Side-chain swaps in a nanobody designed against YvdT

The target was the putative HTH-type transcriptional regulator YvdT, or possibly one domain of it: MNGYERRTELKKDKIRTAALELFCAYGTDKTSINEIAQKAGVAPASIYNYFGSKEGLMKDTTKNLLESGWQARKELWETNLPFPELVKRAVSMNYDFIDHINLDTLRVLFNTDPEIKKLADDFYKHRYSYIVGQFIEKGRREGYIRKDISIEAATIYLKMYQDVFQQPEILKNSNKDLLKELCDLMLYGLAGQPITDQTE

The starting binder was a nanobody, numbered here sequentially along its chain: QVQLVESGGGLVQAGGSLRLSCAASGSIFVFNTMGWYRQAPGKQRELVAAISFLGKTKYADSVKGRFTLSRDNAKNTVYLQMNSLKPEDTAVYYCNVEGAVDYWGQGTQVTVSS

Predicted starting complex, target first:
């Protein structure tokens, strides 16, 4: 990346940060380009020049957010934490995402934007399944995940939850507490102990 | 890699004020929490104040009403305004970014003389 390209990305990042903060706080419908420009300290024309439209900025910000989430999960997985602490932090990251994101906006994007849907599918096939494999291997090695549960089964299990999280009737701001409960079931259920028969 | 640069510490008389700042650089998960911890000689490091990406704050009971934490997300910078300083506030103050992993600054000394 040359110096011009680096300076351009820094300006875009300022705009992305301002947009994300306002979209998370007020929703996209209640946020104007002028408000984003003022918060980012740029002229509104810069936003149009870099992103084309408010919709273009929303797509770019969503892509950037997903990429940032990937890097954070990769970084967490690469730590030398005991598995229970690793799970606890992964759950905390899911809570932070749910608390900050505007789920009504995300629901619209998933249902109307082929680029966002394709990006999510790509994360599943290439990036997310890599982290899942490493997560399960560590859990098995440390005695927290049953060794008789295959990586394939665990991957399908997690995909079932991802499919539910994208359902329009579930993906709503009014359902944030429900989504946190589903994340708990997903991660702690996977890392749970086998049911044992303790008869006398 | 994340780097944290702290500034604003120093020596001040009791009742005085200081303003600490911490700028974060590098790749950080957007939905992070930034804040300040402090450690006096012979004591454990303790939370002073923390602020989420959308500005939700938490303060230690010992500093409530005297310290104010704010953040500028565009600059990845947090500010700790410390008013009505007491000798008990004397410590090394550490900037912290809590994301996927914890990042720590080098620390800045705050000394409050009686």

Every structure and outcome below came from computation, and no affinity was measured.

Design 1. The swap S52→H, compared with the starting sequence, left predicted binding about the same. In the binder's CDR2, S52 had only grazed target H100. The larger histidine packed against that residue and formed a hydrogen bond to target D96. Next door, however, binder F53 lost its own contact with target H100 and picked up target T17. The gains and the loss may have roughly cancelled, and the starting sequence remained the parent sequence.

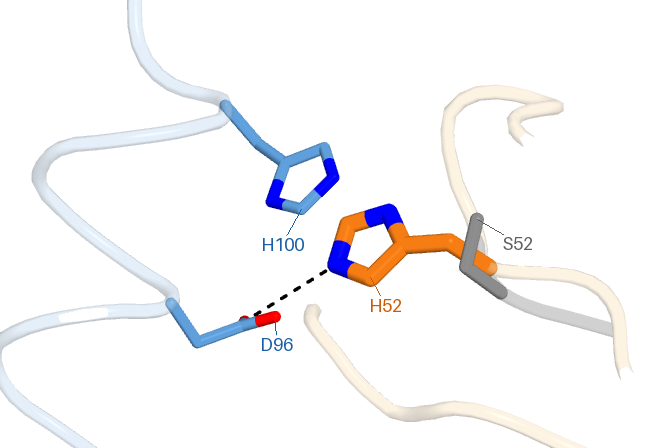
The S52→H swap beside target D96 and H100, with the old side chain in gray, the new one in orange and target residues in blue. Here and below, any dashes link polar atoms that lie close in one sampled model; a bond that most other predictions lack is treated as absent in the text.

Design 2. With V30→R and V101→E introduced, the predicted affinity of the binder fell sharply. V30, in CDR1, had rested against target L20 and made a backbone hydrogen bond to target S68, while V101, in CDR3, had lain against target T79. The variant could not be placed on the target with confidence, so its new contacts were unknown. Both swaps put a charge where a compact nonpolar side chain had been, which is costly if the charge is buried without a partner. Either could have been responsible, and neither was kept.

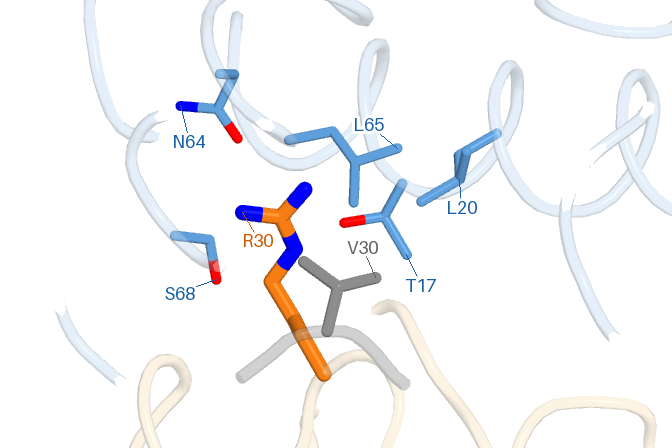
The V30→R swap overlaid on the parent's pose, near target T17, L20, L65 and S68.

Design 3. When F31→W and A100→E were made together, binding was predicted to be much poorer. Binder F31, in CDR1, had nestled among target L20, C24, L65, D96, F97 and H100, a largely hydrophobic pocket. Binder A100, in CDR3, had touched target A72 and M93, with its backbone hydrogen bonded to target R89. No reliable complex emerged for the variant. Tryptophan may have been too large for the pocket, or glutamate too large and polar for the alanine's surroundings. The parent sequence was retained.

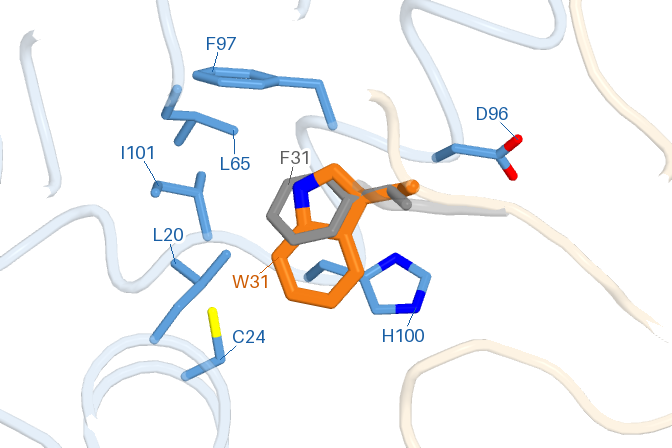
The F31→W swap overlaid on the parent's pose, among target L20, C24, L65, D96, F97 and H100.

Design 4. As for L54→Y with A100→K, computed binding became far weaker. L54, in CDR2, had lain against target E21, C24 and H100, and tyrosine substituted a longer, stiffer side chain. Lysine brought length and positive charge to binder position 100, whose backbone had been bonded to the likewise positive target R89. Crowding or repulsion was plausible, but the binding mode was too uncertain to show either, and the swaps were not tested separately. Both were discarded.

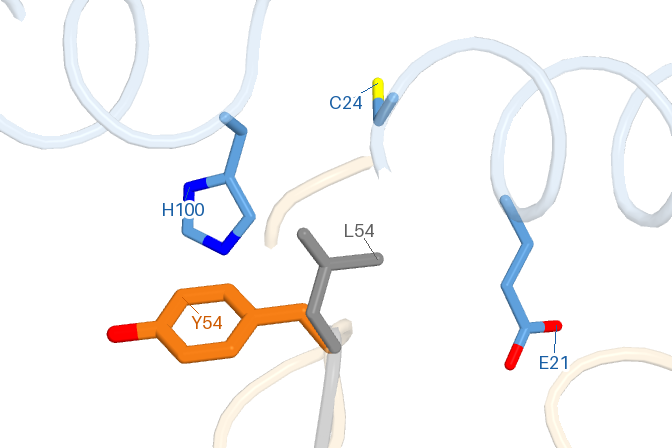
The L54→Y swap overlaid on the parent's pose, near target E21, C24 and H100.

Design 5. Variant F31→S behaved in the predictions as a severely compromised binder. It yielded no dependable structure of the complex, and because the swap was made alone, the loss could be assigned to binder position 31. A small, polar serine could hardly replace the phenyl ring among target L20, C24, L65 and F97. The likely reading was that F31 anchored the nanobody by filling this pocket and shielding its nonpolar surface from water. Phenylalanine stayed.

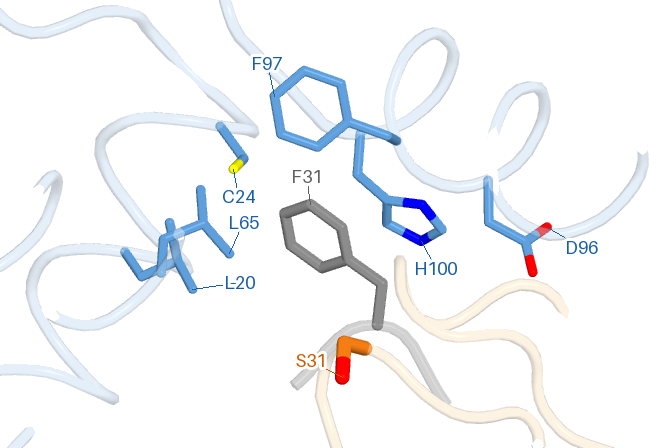
The F31→S swap overlaid on the parent's pose, among target L20, C24, L65, D96, F97 and H100.

Design 6. The swap A100→G, set against the parent sequence, gave far better predicted binding. Glycine gave up the alanine's packing on target A72 and M93 but kept the backbone hydrogen bond to target R89, so the local contacts alone did not explain the gain. Other binder residues also sat differently: V101 now lay on target E75 and L76 instead of T79, F29 reached target M93 while leaving S68, and V30 no longer bonded to target S68. Removing the methyl group may have relieved crowding, or allowed a backbone shape that seated CDR3 more comfortably. This design became the parent sequence.

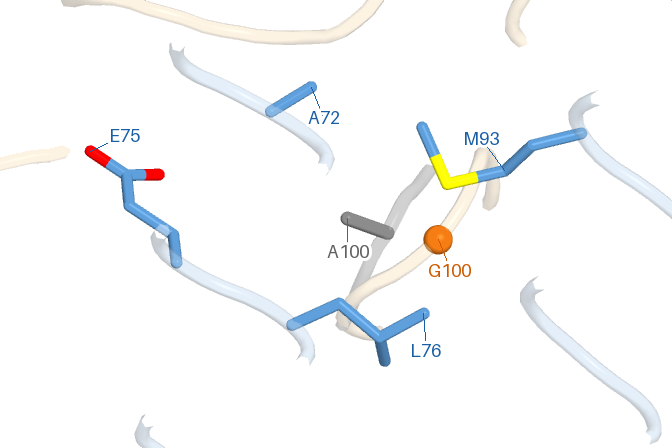
The A100→G swap near target A72, E75, L76 and M93.

Design 7. With N32→S introduced, the modelled affinity dropped steeply. Binder N32, in CDR1, had made no consistent contact with the target, and the variant had no well-defined position on it, so contacts offered no explanation. Asparagine side chains often brace loops through internal hydrogen bonds, and this one may have helped to hold the adjacent F31 in place. The swap was not carried forward.

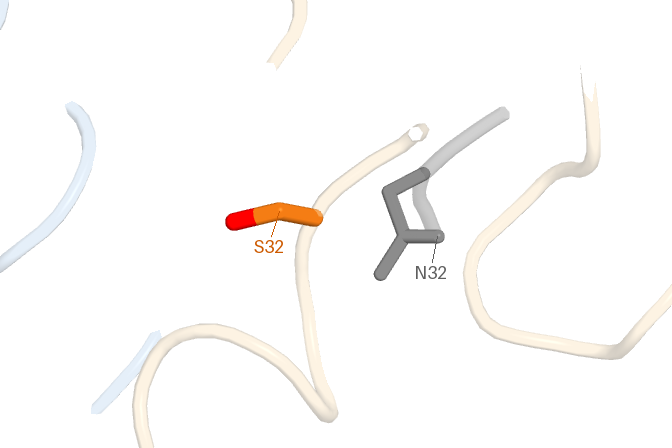
The N32→S swap, with no target residue near enough to be drawn.

Design 8. When V30→I and G100→A were combined, binding was expected to be far poorer. Binder V30 had touched only target L20, whereas isoleucine also reached target L65 and S68 and made a backbone hydrogen bond to the latter. The restored alanine again packed on target A72 and M93, but the backbone bond to target R89 disappeared. Since design 6 had already shown a large preference for glycine over alanine, the reversal could have accounted for the decline, leaving the merit of isoleucine unknown. A more extensive set of contacts had not meant a better design, and the parent sequence stood.

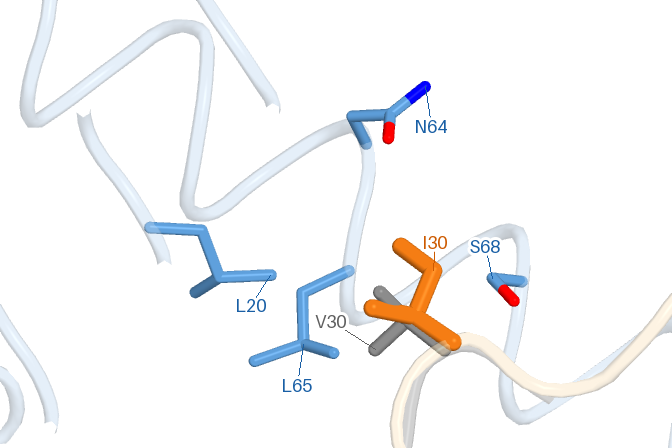
The V30→I swap near target L20, N64, L65 and S68.

Design 9. In the case of V30→R with V101→Y, predicted binding got much worse. The binder's valines had provided nonpolar contacts, V30 with target L20 and V101 with target E75 and L76, and the variant's placement was too uncertain to say what replaced them. Arginine at position 30 had now appeared in two strongly disfavored designs, consistent with a poor fit between a long charged side chain and the target's leucine surface. Each time, though, position 101 had changed too, so the bulky tyrosine remained a suspect here. Both valines were retained.

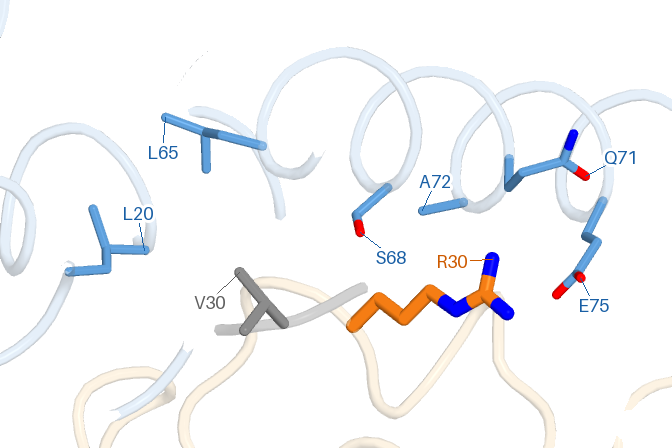
The V30→R swap near target L20, L65, S68 and A72.

Design 10. Variant F31→R, G100→M was computed to be a greatly weakened binder. No trustworthy arrangement of the complex was found. Arginine presumably suited the hydrophobic pocket around binder F31 poorly, even with target D96 at hand as a possible partner. Methionine added bulk where binder G100 had bonded to target R89 through its backbone, and where even alanine had been disfavored. Either swap might have sufficed, and neither was adopted.

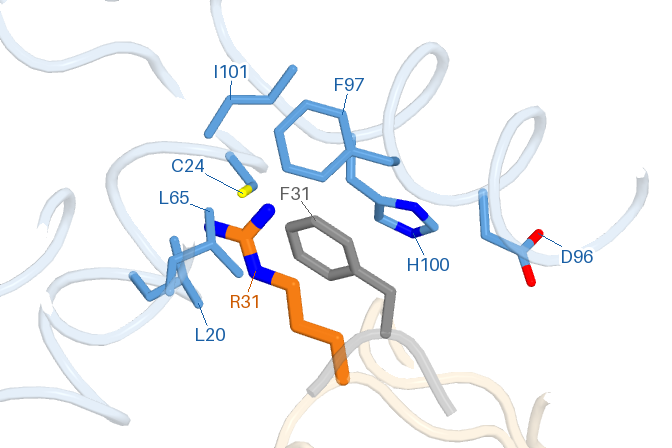
The F31→R swap overlaid on the parent's pose, among target L20, C24, L65, D96, F97 and H100.

Design 11. The pair F29→Y and V30→P, measured against the parent sequence only in the model, gave far stronger predicted binding. In CDR1, F29 had lain on target G69, A72 and M93, and tyrosine kept these contacts while adding target L65 and S68. Proline preserved the valine's contact with target L20 and also reached L65. Small helix residues such as glycine and alanine leave a shallow surface on which an aromatic ring can lie, and proline may have stiffened the loop in a shape suited to it. The credit could not be divided between the swaps, and both entered the new parent sequence.

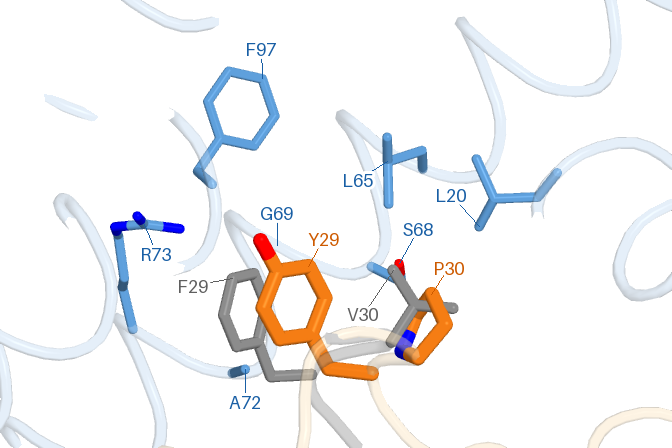
The F29→Y and V30→P swaps near target L20, L65, S68, G69 and A72.

Design 12. With D102→E introduced, the predicted affinity held roughly steady. Binder D102, in CDR3, had formed a salt bridge with target R89, and the longer glutamate did the same. The neighboring binder Y103 lost its hydrogen bond to target E75, with little apparent net cost. The site thus seemed to accept either length of acidic side chain. Having no clear advantage, the swap was not kept.

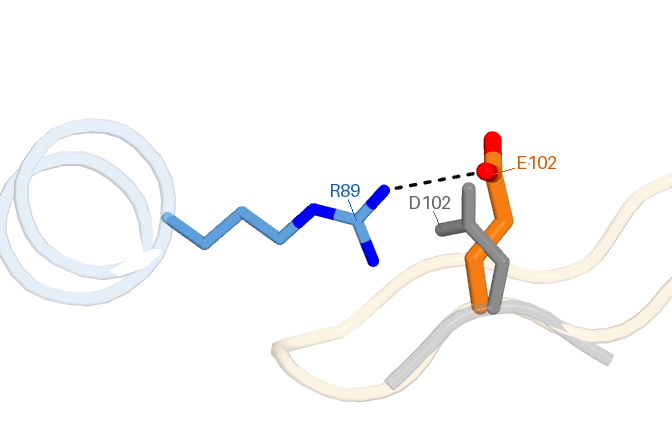
The D102→E swap beside target R89.

Design 13. When Y29→M was made, binding was predicted to be poorer. Methionine at binder position 29 still touched target G69, A72 and M93 but lost the tyrosine's contacts with target L65 and S68. A narrow, flexible chain probably covered this helix face less well than a broad ring, so hydrophobic character alone did not appear to be enough. The parent sequence kept its tyrosine.

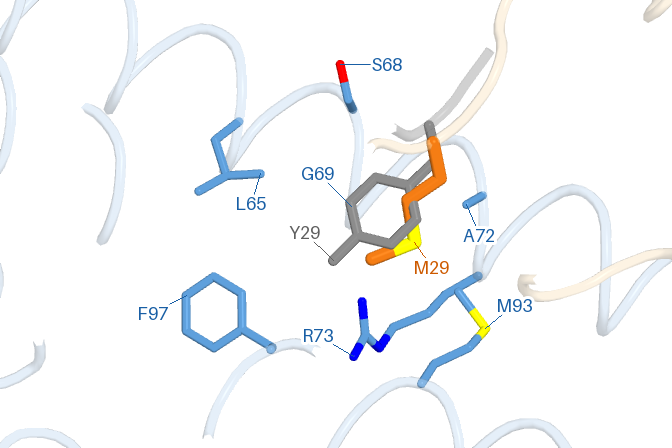
The Y29→M swap near target L65, S68, G69, A72 and M93.

Design 14. Turning to Y29→F with G99→R, modelled binding got worse. Phenylalanine held on to target L65, S68, G69 and A72 but no longer met target M93. In CDR3, G99 had merely brushed target M93, whereas arginine formed a salt bridge with target E75. Elsewhere, binder L54 lost contact with target A25. The new salt bridge did not make up for whatever was lost, but the cost could have come from the missing hydroxyl, from the replacement of a flexible glycine, or from both. Neither swap was carried forward.

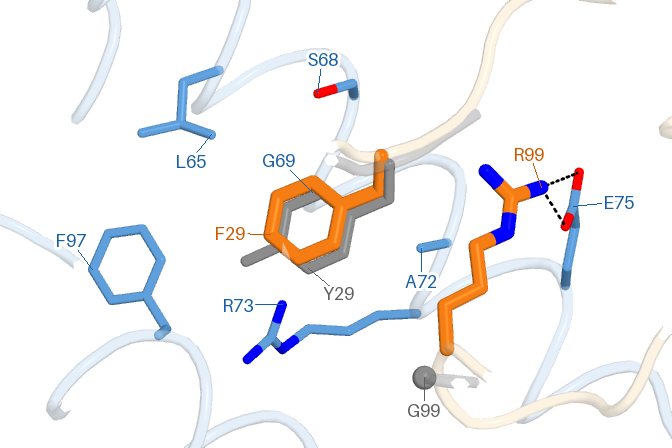
The Y29→F and G99→R swaps near target L65, S68, G69, A72 and E75.

Design 15. Variant Y29→H, F53→L behaved in the model as a much weaker binder. Histidine at binder position 29 touched only target S68, having lost L65, G69, A72 and M93. In CDR2, leucine kept the contacts of F53 with target L20 and E21 but not with target H100. The smaller, more polar ring and the shorter nonpolar side chain probably each covered less of the target, although their separate costs were unknown. The parent sequence was unchanged.

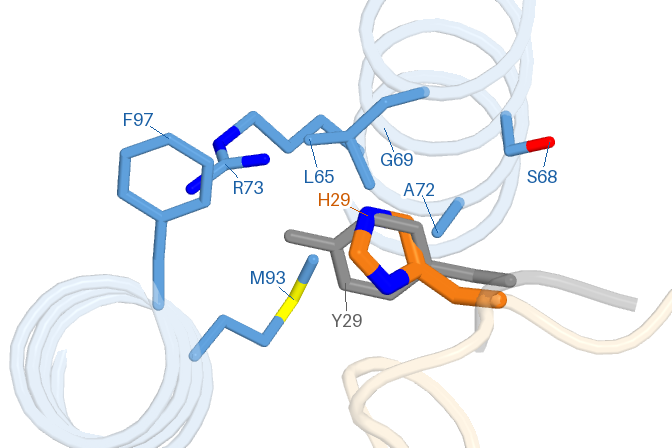
The Y29→H swap near target L65, S68, G69, A72 and M93.

The best sequence overall was that of design 11, which carried F29→Y, V30→P and A100→G. Its interface was modelled with confidence, and it was predicted to bind far better than the starting nanobody.

Final sequence: QVQLVESGGGLVQAGGSLRLSCAASGSIYPFNTMGWYRQAPGKQRELVAAISFLGKTKYADSVKGRFTLSRDNAKNTVYLQMNSLKPEDTAVYYCNVEGGVDYWGQGTQVTVSS

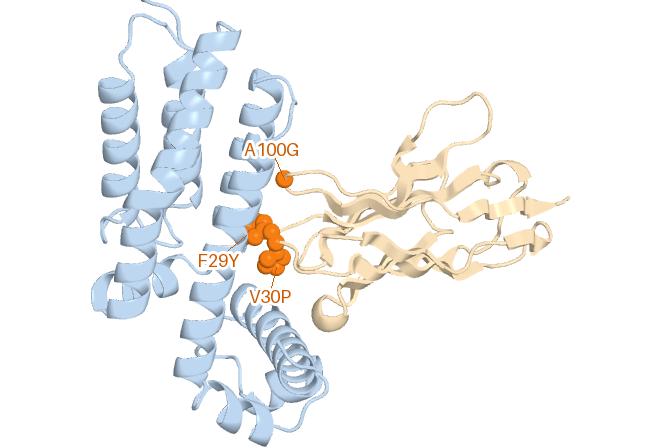
The whole final complex, with the target in pale blue, the binder in pale orange and the side chains that differ from the start as orange spheres.

Against this largely helical site on YvdT, the predictions favored a nonpolar and aromatic CDR1. They called for phenylalanine at binder position 31, in the pocket formed by target L20, C24, L65, D96, F97 and H100. They preferred tyrosine at 29, across target L65, S68, G69, A72 and M93, together with proline at 30 against target L20 and L65. Asparagine at 32 was also favored, despite having no steady contact. In CDR2, the best design kept the hydrophobic F53 and L54 around target E21 and H100, with framework N73 hydrogen bonded to target E21, though none of these was changed alone.

In CDR3, the predictions favored glycine at binder position 100, with its backbone bonded to target R89, and accepted either aspartate or glutamate at 102 for the salt bridge to that arginine. Binder V101 and Y103 completed the interface near target E75. The clearest things to avoid were serine at 31 or 32, methionine at 29 and even a small side chain at 100. Charged or bulkier replacements at 30, 31, 54 and 101 appeared mostly in paired swaps that all fared much worse, so they warranted caution without being individually ruled out.